# Substitutions in a nanobody against ribonuclease VapC

The target, bacterial ribonuclease VapC: MKIVADTSAFIAILQKEQDADIYRQTLMEAEKILVSTATAVELHIVVTSRLGAEGILRFNHLLAQPLFEIMPVDVQQMALANQAYERFGKGRHPARLNYGDLFSYALAKSRNLPLLFKGDDFSKTDLVSCL

The starting nanobody, numbered sequentially like the target: EVQLVESGGGTVQPGGSLRLSCEVSGTTVSGVFTGWDRQAPGKQRELVATIRSSGSLHYADSVKGRFAISRDKDKNTVYLEMNNLKPEDTAVYYCDVLELFPPGGLGEISWGQGTQVTVSS

Predicted structure:
């Protein structure tokens, strides 16, 4: 199964949240994990902050594995992200999608793929959840 | 502690074959991603081949059809069969083990010390 992964899925693992094992298992069982370039930048910030320089070196090697495909943001995705803000954005809708969420949304929507995420935000959108 | 011991390197003529071995201890080869990287003089380390924990295989385009990666769960060993070797395959070959998502971490990798492969007439 091809999936898109949001930052929140990786954070669940990194912070040892109660359901970390479900996220870990879902990622390991995927045939391909698509990650937006925007999401990858966000993850770089989080991993650097949490794990330091050594952690980011290991994380870069992880993302270089063939399991992952880092997807550029294009004009179609920009349009989808803008529409997602209008429909589901923070201050506009109970989903409360923030800036980073829009790119995970746009990638999943543009590729018609399920999204792996944690939290209430995406569950209130029209995306299909991996869980 | 994960430990990796590579063997099987050497010098061969173009068109020759070699089989590299990597004995793994401290973890099981069936529960992690295992693979081979290589580094030629003056070049960056590059991925050559990977076995996922599921058993799925991946090869770099430069070696596809010539190299075969495999593992033996009973011996906890990973192999790289290299056929039709070319001068551009000359490099130090490193076995690696990657735990993708350890508790509280993202990517834990171990490498061996490497084994030299030289392809020359």
């Amino acid at each position: 199964m091809k999936i898109v992964a949001d930052t929140s899925a990786f954070i669940a693992i990194l912070q040892k949240e109660q359901d970390a094992d479900i996220y870990r298992q879902t990622l390991m069982e995927a045939e391909k994990i698509l990650v937006s370039t925007a999401t990858a930048v966000e993850l770089h910030i989080v991993v650097t902050s949490r794990l330091g320089a050594e952690g980011i070196l290991r994380f870069n090697h992880l993302l270089a594995q063939p399991l992952f495909e880092i997807m550029p943001v294009d004009v179609q995705q920009m349009a989808l992200a803008n529409q997602a803000y209008e429909r589901f954005g923070k201050g506009r809708h109970p989903a409360r999608l923030n800036y980073g969420d829009l790119f995970s949304y746009a990638l999943a929507k543009s590729r018609n793929l399920p999204l792996l995420f944690k939290g209430d935000d995406f569950s209130k959108t029209d995306l299909v959840s991996c869980l | 502690e994960v430990q990796l011991v590579e063997s099987g390197g050497g010098t061969v003529q173009p068109g020759g074959s070699l089989r590299l071995s990597c004995e793994v201890s401290g973890t099981t080869v069936s529960g992690v991603f295992t693979g081979w990287d290589r580094q030629a003089p003056g070049k960056q380390r590059e991925l050559v081949a990977t076995i996922r924990s599921s058993g799925s295989l991946h090869y770099a385009d430069s070696v596809k059809g010539r190299f075969a990666i495999s593992r033996d769960k009973d011996k906890n060993t990973v192999y790289l069969e290299m056929n039709n070797l070319k001068p551009e395959d000359t490099a130090v070959y490193y076995c690696d083990v990657l735990e993708l998502f350890p508790p509280g971490g993202l990517g834990e990798i171990s490498w061996g010390q490497g084994t030299q492969v030289t392809v020359s007439s």

None of these binders has been made or assayed, so every structure and outcome is a prediction.

## G105S

What happens when G105S gives a glycine in the binder's CDR3 loop a small polar side chain?

The variant ranks about level with the starting design, which remains the baseline. Serine, like glycine, only grazes target I13 and L14, so its hydroxyl seems to have little to do. Elsewhere, binder T50 meets target P66 and binder I109 meets target R58, without evident benefit.

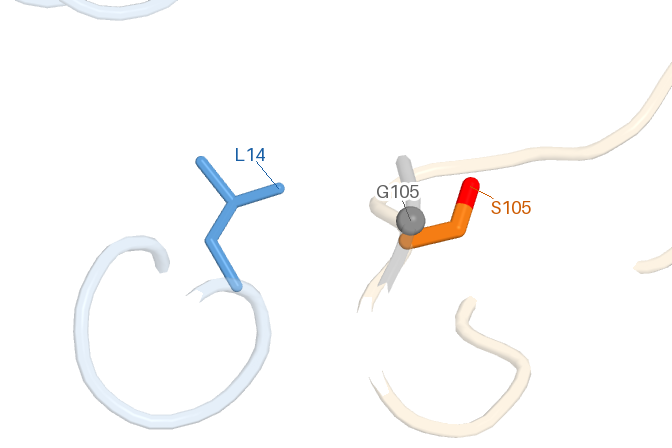
G105S is shown with target L14, with the old side chain gray, the new one orange and the target blue. These views use one predicted model apiece and draw its polar contacts as dashes; only those that persist from model to model count as bonds in the text.

## L100V

Does L100V, which shortens a hydrophobic side chain in CDR3, alter predicted binding?

Predicted binding is essentially unchanged, and the baseline stays. Leucine rests against target L62, while valine keeps that contact and also reaches target M28. Binder E108 additionally packs against target R58. Either aliphatic side chain appears acceptable beside this nonpolar patch.

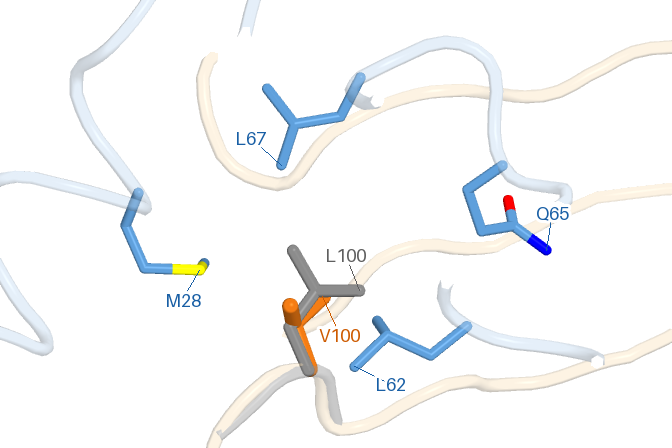
L100V is shown with target M28, L62, Q65 and L67.

## P102Y

How does the binder fare when P102Y replaces a CDR3 proline with tyrosine?

It underperforms the baseline in silico, and the substitution is dropped. Proline only brushes target I13 and R24, and the model cannot place the tyrosine variant reliably, so contacts do not explain the loss. One possibility is that proline's restricted backbone helps shape the loop.

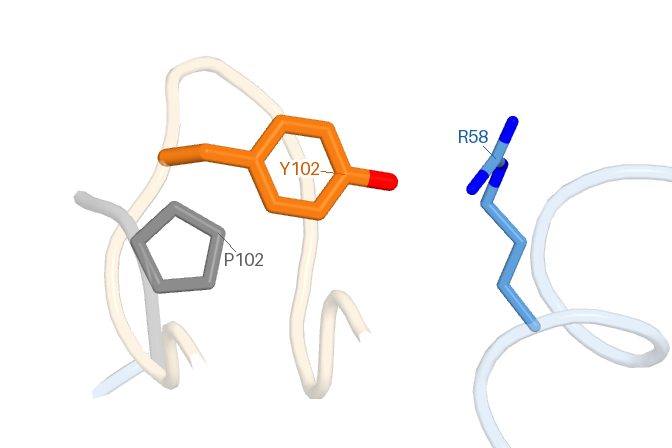
P102Y is shown with target R58.

## G104D

What follows when G104D puts a negative charge in the middle of CDR3?

The variant ranks worse, so glycine stays. That glycine lies at the edge of contact with target I13, L14, K16 and L51, whereas the aspartate variant has no dependable modelled position. A carboxylate may be unwelcome near these mostly hydrophobic residues, or the turn may need glycine's backbone freedom, but both ideas are conjecture.

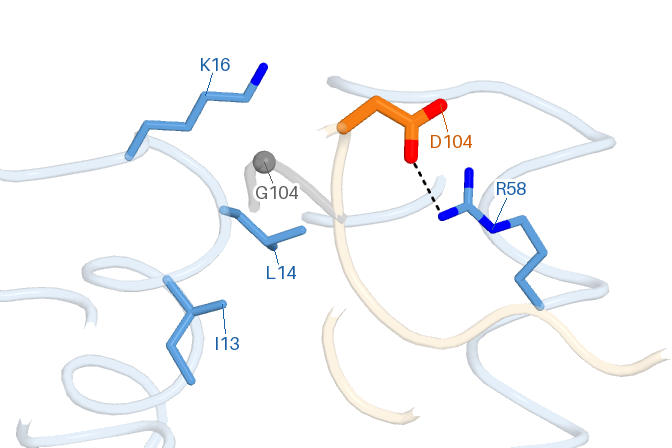
G104D is shown with target I13, L14, K16 and R58.

## L98Y

L98Y exchanges a leucine early in CDR3 for a larger, aromatic residue. How does the variant compare?

It scores below the baseline and is set aside. Leucine lies against target Q65. With tyrosine the binding arrangement is uncertain, leaving no trustworthy new contacts to compare. The ring might be too bulky for the space.

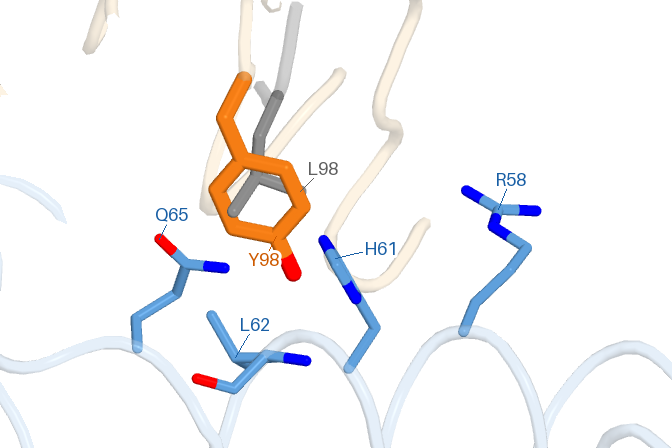
L98Y is shown with target R58, H61, L62 and Q65.

## L100P

What does L100P do by introducing another proline into CDR3?

It is predicted to boost binding greatly, and the variant becomes the baseline. Position 100 trades its contact with target L62 for one with target M28, and binder G104 gains a backbone-to-backbone hydrogen bond with target I13.

Valine also reaches target M28 without any benefit, so that contact is unlikely to be the whole explanation. More plausibly, proline constrains the loop in a shape that brings its backbone against the target.

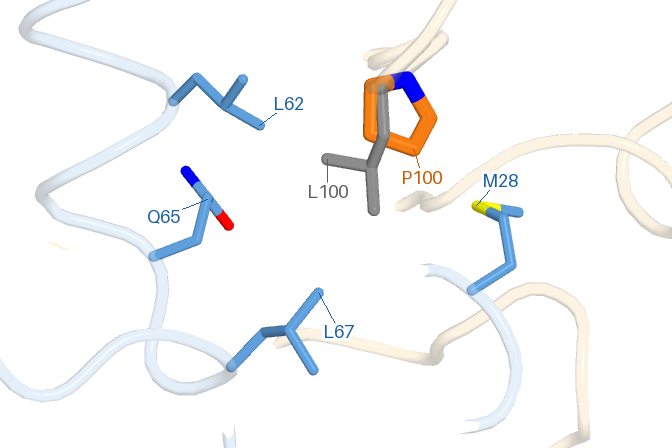
L100P is shown with target M28, L62, Q65 and L67.

## I109V

Does it matter when I109V removes a single carbon near the end of CDR3?

The variant outperforms the baseline in silico and is carried forward. Isoleucine touches target H61, while valine packs against both H61 and R58 and hydrogen-bonds to that arginine through its backbone. Binder L98 also gains target H61, and binder framework residue L47 shifts from target P66 to Q65. The smaller side chain may let the binder settle closer to this target helix.

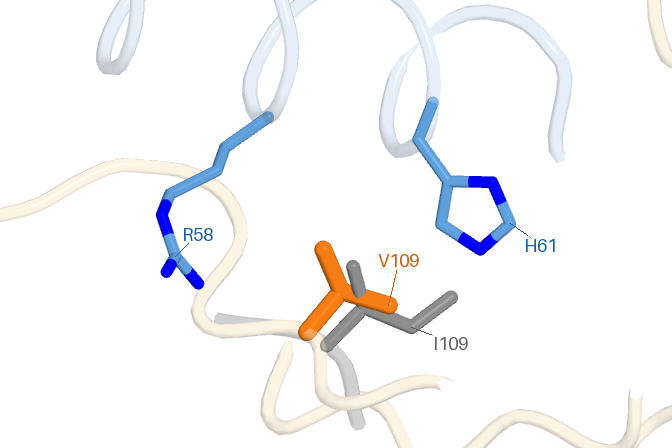
I109V is shown with target R58 and H61.

## R52T/G107V

What is the effect of R52T/G107V, which shortens a CDR2 residue and adds a hydrophobic side chain to CDR3?

The pair ranks better, and both substitutions enter the baseline. Binder R52 hydrogen-bonds to the backbone of target M28 and A30, whereas threonine merely skims target P66. At binder position 107, valine turns glycine's marginal approach to target R58 and L62 into real packing.

The surroundings adjust too. Binder T50 gains a hydrogen bond to target Q65, binder F33 moves from target M28 to Q65, and binder D37 meets target H61. Binder P100 and F101 lose target M28 and L67, respectively. Filling space beside the helix may outweigh the lost arginine bonds, but neither substitution can be credited alone.

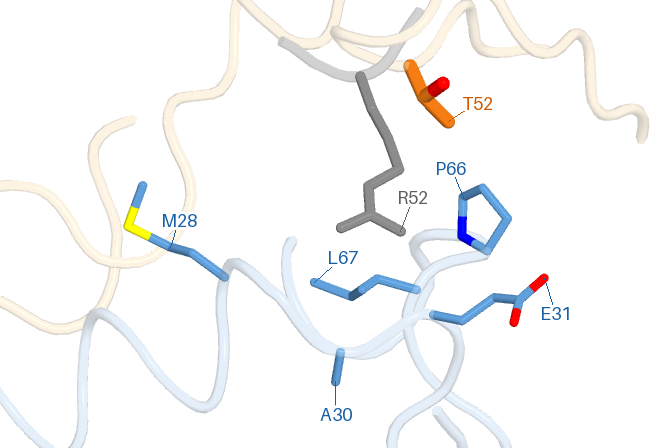
R52T is shown with target M28, A30, E31, P66 and L67.

## D96W

How does D96W, a change from a small acid to a large aromatic at the base of CDR3, affect the design?

It scores about the same as the baseline and is not adopted. Aspartate both touches and hydrogen-bonds to target H61. Tryptophan gives up the bond but lies against target H61 and Q65, while binder D37 switches from packing against that histidine to hydrogen-bonding with it. These exchanges may roughly cancel.

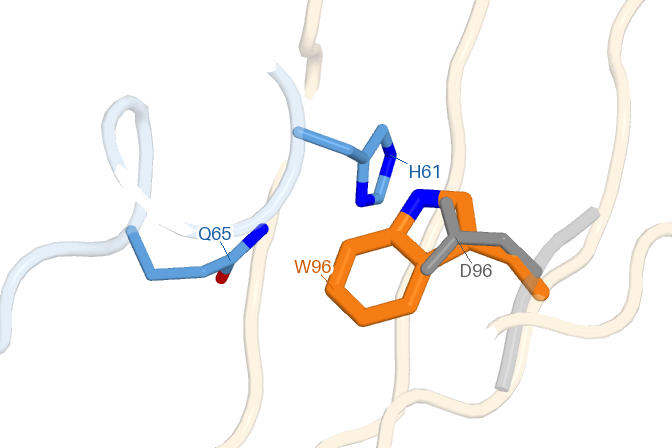
D96W is shown with target H61 and Q65.

## T50D

What happens when T50D replaces a CDR2 hydroxyl side chain with a carboxylate?

By the model, the variant is far less likely to bind, so threonine is retained. Both residues contact target P66, but only threonine hydrogen-bonds to target Q65. Aspartate probably pays twice, losing that bond and placing a charge where it is partly shielded from water without a partner.

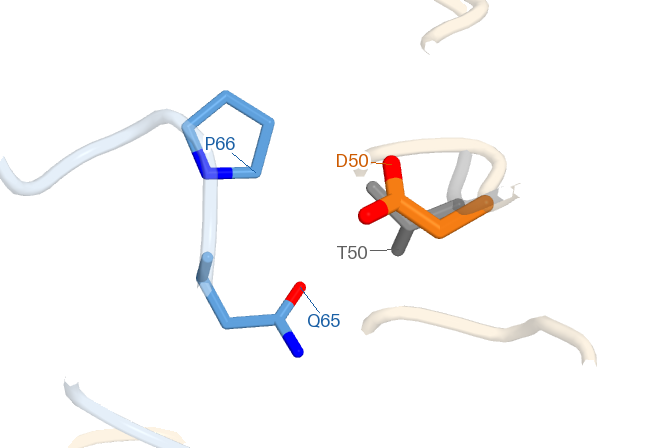
T50D is shown with target Q65 and P66.

## T52V/V107T

T52V/V107T swaps two similarly shaped residues between CDR2 and CDR3. Where does the variant rank?

It ranks far worse, and the baseline stands. Binder position 52 stays peripheral, with a faint contact to target L67 instead of P66. Threonine at 107 keeps target L62 but loses R58. Binder D37, F101 and L106 also lose packing with target H61, F68 and F10, respectively, although binder P100 regains target M28.

A hydroxyl in the snug site at 107 is a reasonable suspect, but the paired change does not isolate it.

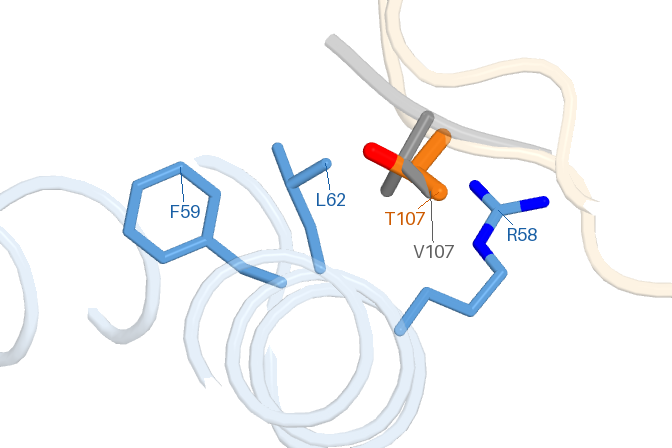
V107T is shown with target R58, F59 and L62.

## P102D/P103Y

What comes of replacing two consecutive CDR3 prolines through P102D/P103Y?

The change is predicted to diminish binding sharply, and both prolines stay. In the baseline, binder P102 makes a backbone hydrogen bond to target R24, and binder P103 leans on the same arginine. Aspartate finds no stable contact, and tyrosine lies against target D21 instead. Binder F101 loses target F10 and gains L67, while binder P100 picks up target M28.

The loop seems to lose its hold on target R24, though the share due to each substitution is unknown.

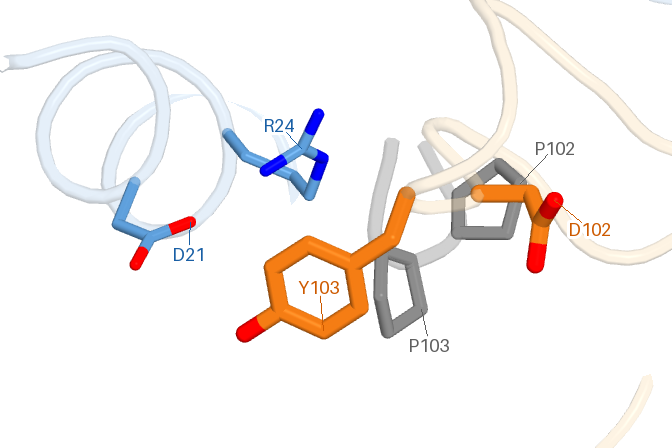
P102D/P103Y is shown with target D21 and R24.

## D96E

Does D96E, which keeps the charge but lengthens this CDR3 side chain, make a difference?

The variant scores below the baseline and is discarded. Glutamate hydrogen-bonds to target Q65, abandoning aspartate's bond and packing with target H61. Binder D37 gains a hydrogen bond to that histidine, but binder V109 loses contact with it.

Tryptophan at 96 also forfeits the hydrogen bond, yet preserves the packing and ranks level. This suggests that keeping target H61 enclosed matters more than which residue bonds to it.

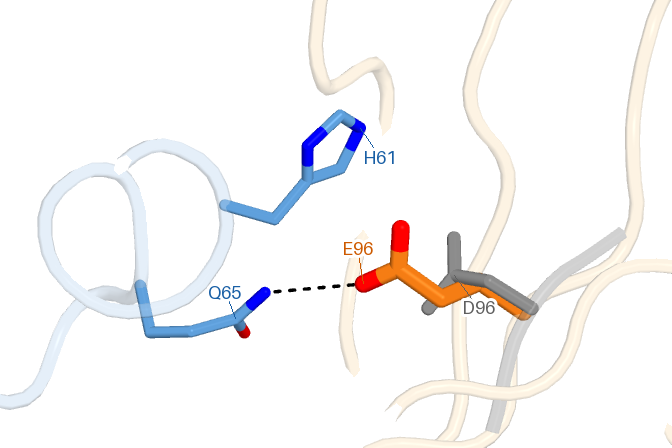
D96E is shown with target H61 and Q65.

## P103I

How does the design respond when P103I changes just one of the adjacent CDR3 prolines?

It performs on a par with the baseline in silico, and proline is kept. Isoleucine makes only glancing contact with target R24, where proline packs more fully, and binder F101 gains target I33. Proline therefore looks dispensable at 103. That hints that the earlier double substitution suffers from the change at 102, although tyrosine at 103 could be harmful in its own right.

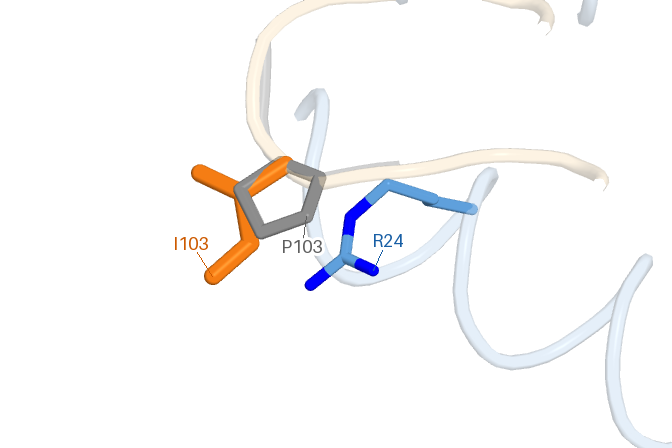
P103I is shown with target R24.

## G105R

What does G105R bring by placing a long, positively charged side chain in CDR3?

The ranking hardly moves, and the baseline is unchanged. Glycine lightly touches target I13 and R24, and arginine only brushes I13. Together with the neutral serine result, this suggests that side chains at binder position 105 point mostly toward solvent.

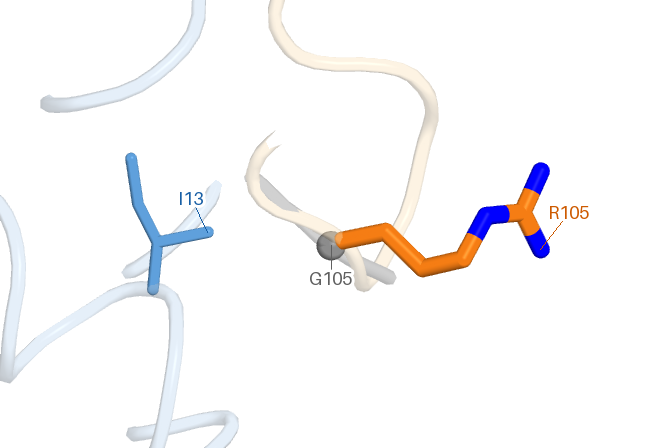
G105R is shown with target I13.

## V107L

V107L keeps this CDR3 position hydrophobic while adding one carbon. What is the result?

The variant underperforms by a wide margin in silico, so valine stays. Leucine still packs against target R58 and L62, and the losses appear elsewhere. Binder P102 loses its backbone hydrogen bond to target R24, binder V109 loses target H61, and binder F101 exchanges target F10 for I33. The longer side chain probably displaces the loop even while preserving its own contacts.

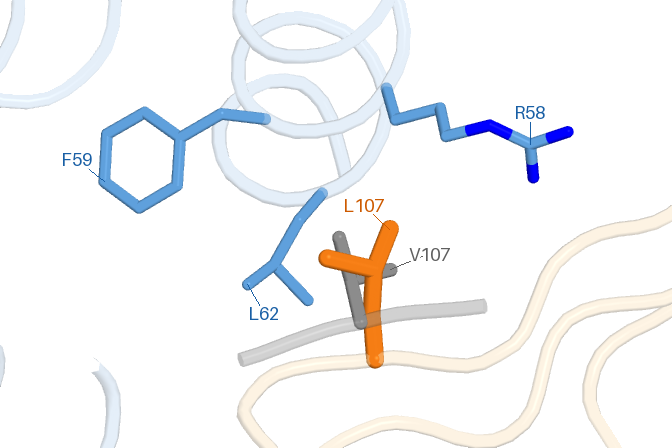
V107L is shown with target R58, F59 and L62.

## F101I

What happens when F101I replaces an aromatic ring in CDR3 with a branched aliphatic group?

The variant scores far below the baseline and is not kept. Phenylalanine nestles among target F10, I13, R24, L27, M28, L62 and F68, and its backbone hydrogen-bonds to R24. Isoleucine retains only the packing with target R24, L27 and M28. The backbone bonds from binder positions 101 and 102 both disappear, although binder P100 gains target M28. Isoleucine appears too short, and too different in shape, to fill this pocket.

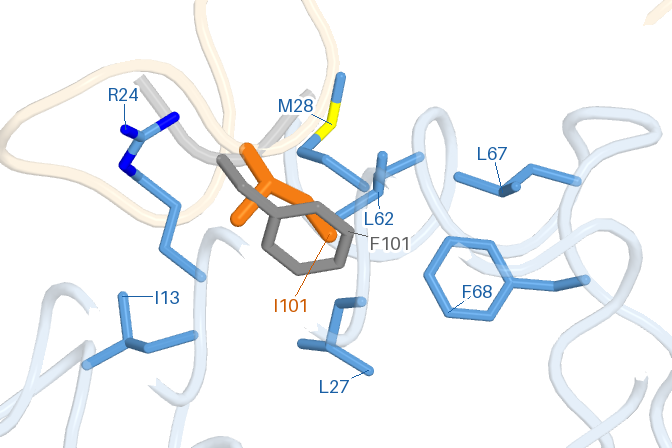
F101I is shown with target I13, R24, L27, M28, L62, L67 and F68.

## R52T/L100P/G107V/I109V

The best design overall carries R52T/L100P/G107V/I109V. It ranks far better than the starting nanobody, and its interface is predicted with confidence.

Its sequence is: EVQLVESGGGTVQPGGSLRLSCEVSGTTVSGVFTGWDRQAPGKQRELVATITSSGSLHYADSVKGRFAISRDKDKNTVYLEMNNLKPEDTAVYYCDVLEPFPPGGLVEVSWGQGTQVTVSS

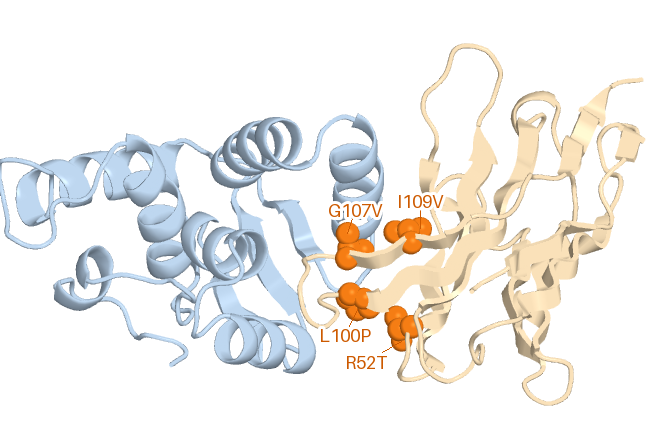
The final complex shows the target in pale blue, the binder in pale orange and the R52T/L100P/G107V/I109V side chains as orange spheres.

## What VapC wants from a binder

The predictions favor a CDR3 that fills the target's hydrophobic surface, with phenylalanine at binder position 101 in the pocket and binder L106 against target F10, I13, L14 and F59. Prolines at binder positions 100 and 102 appear to support the loop's shape, in which the backbone of 101 and 102 hydrogen-bonds to target R24. Glycine is preferred to aspartate at 104.

Along the target helix bearing R58, H61 and L62, the model favors compact valines at binder positions 107 and 109, with leucine at 98. Binder D37, D96 and W111 help surround target H61. At the neighboring target loop, threonine at binder position 50 supplies a hydrogen bond to Q65, while binder F33, L47 and H58 cover the stretch from target A64 to P66. Binder positions 103 and 105 tolerate the single substitutions tried.

The predictions argue against aspartate at binder position 50, glutamate at 96, tyrosine at 98 or 102, and loss of the ring at 101. At 107 they disfavor extra length and possibly polarity, so a close match in size appears to matter there as well as hydrophobic character.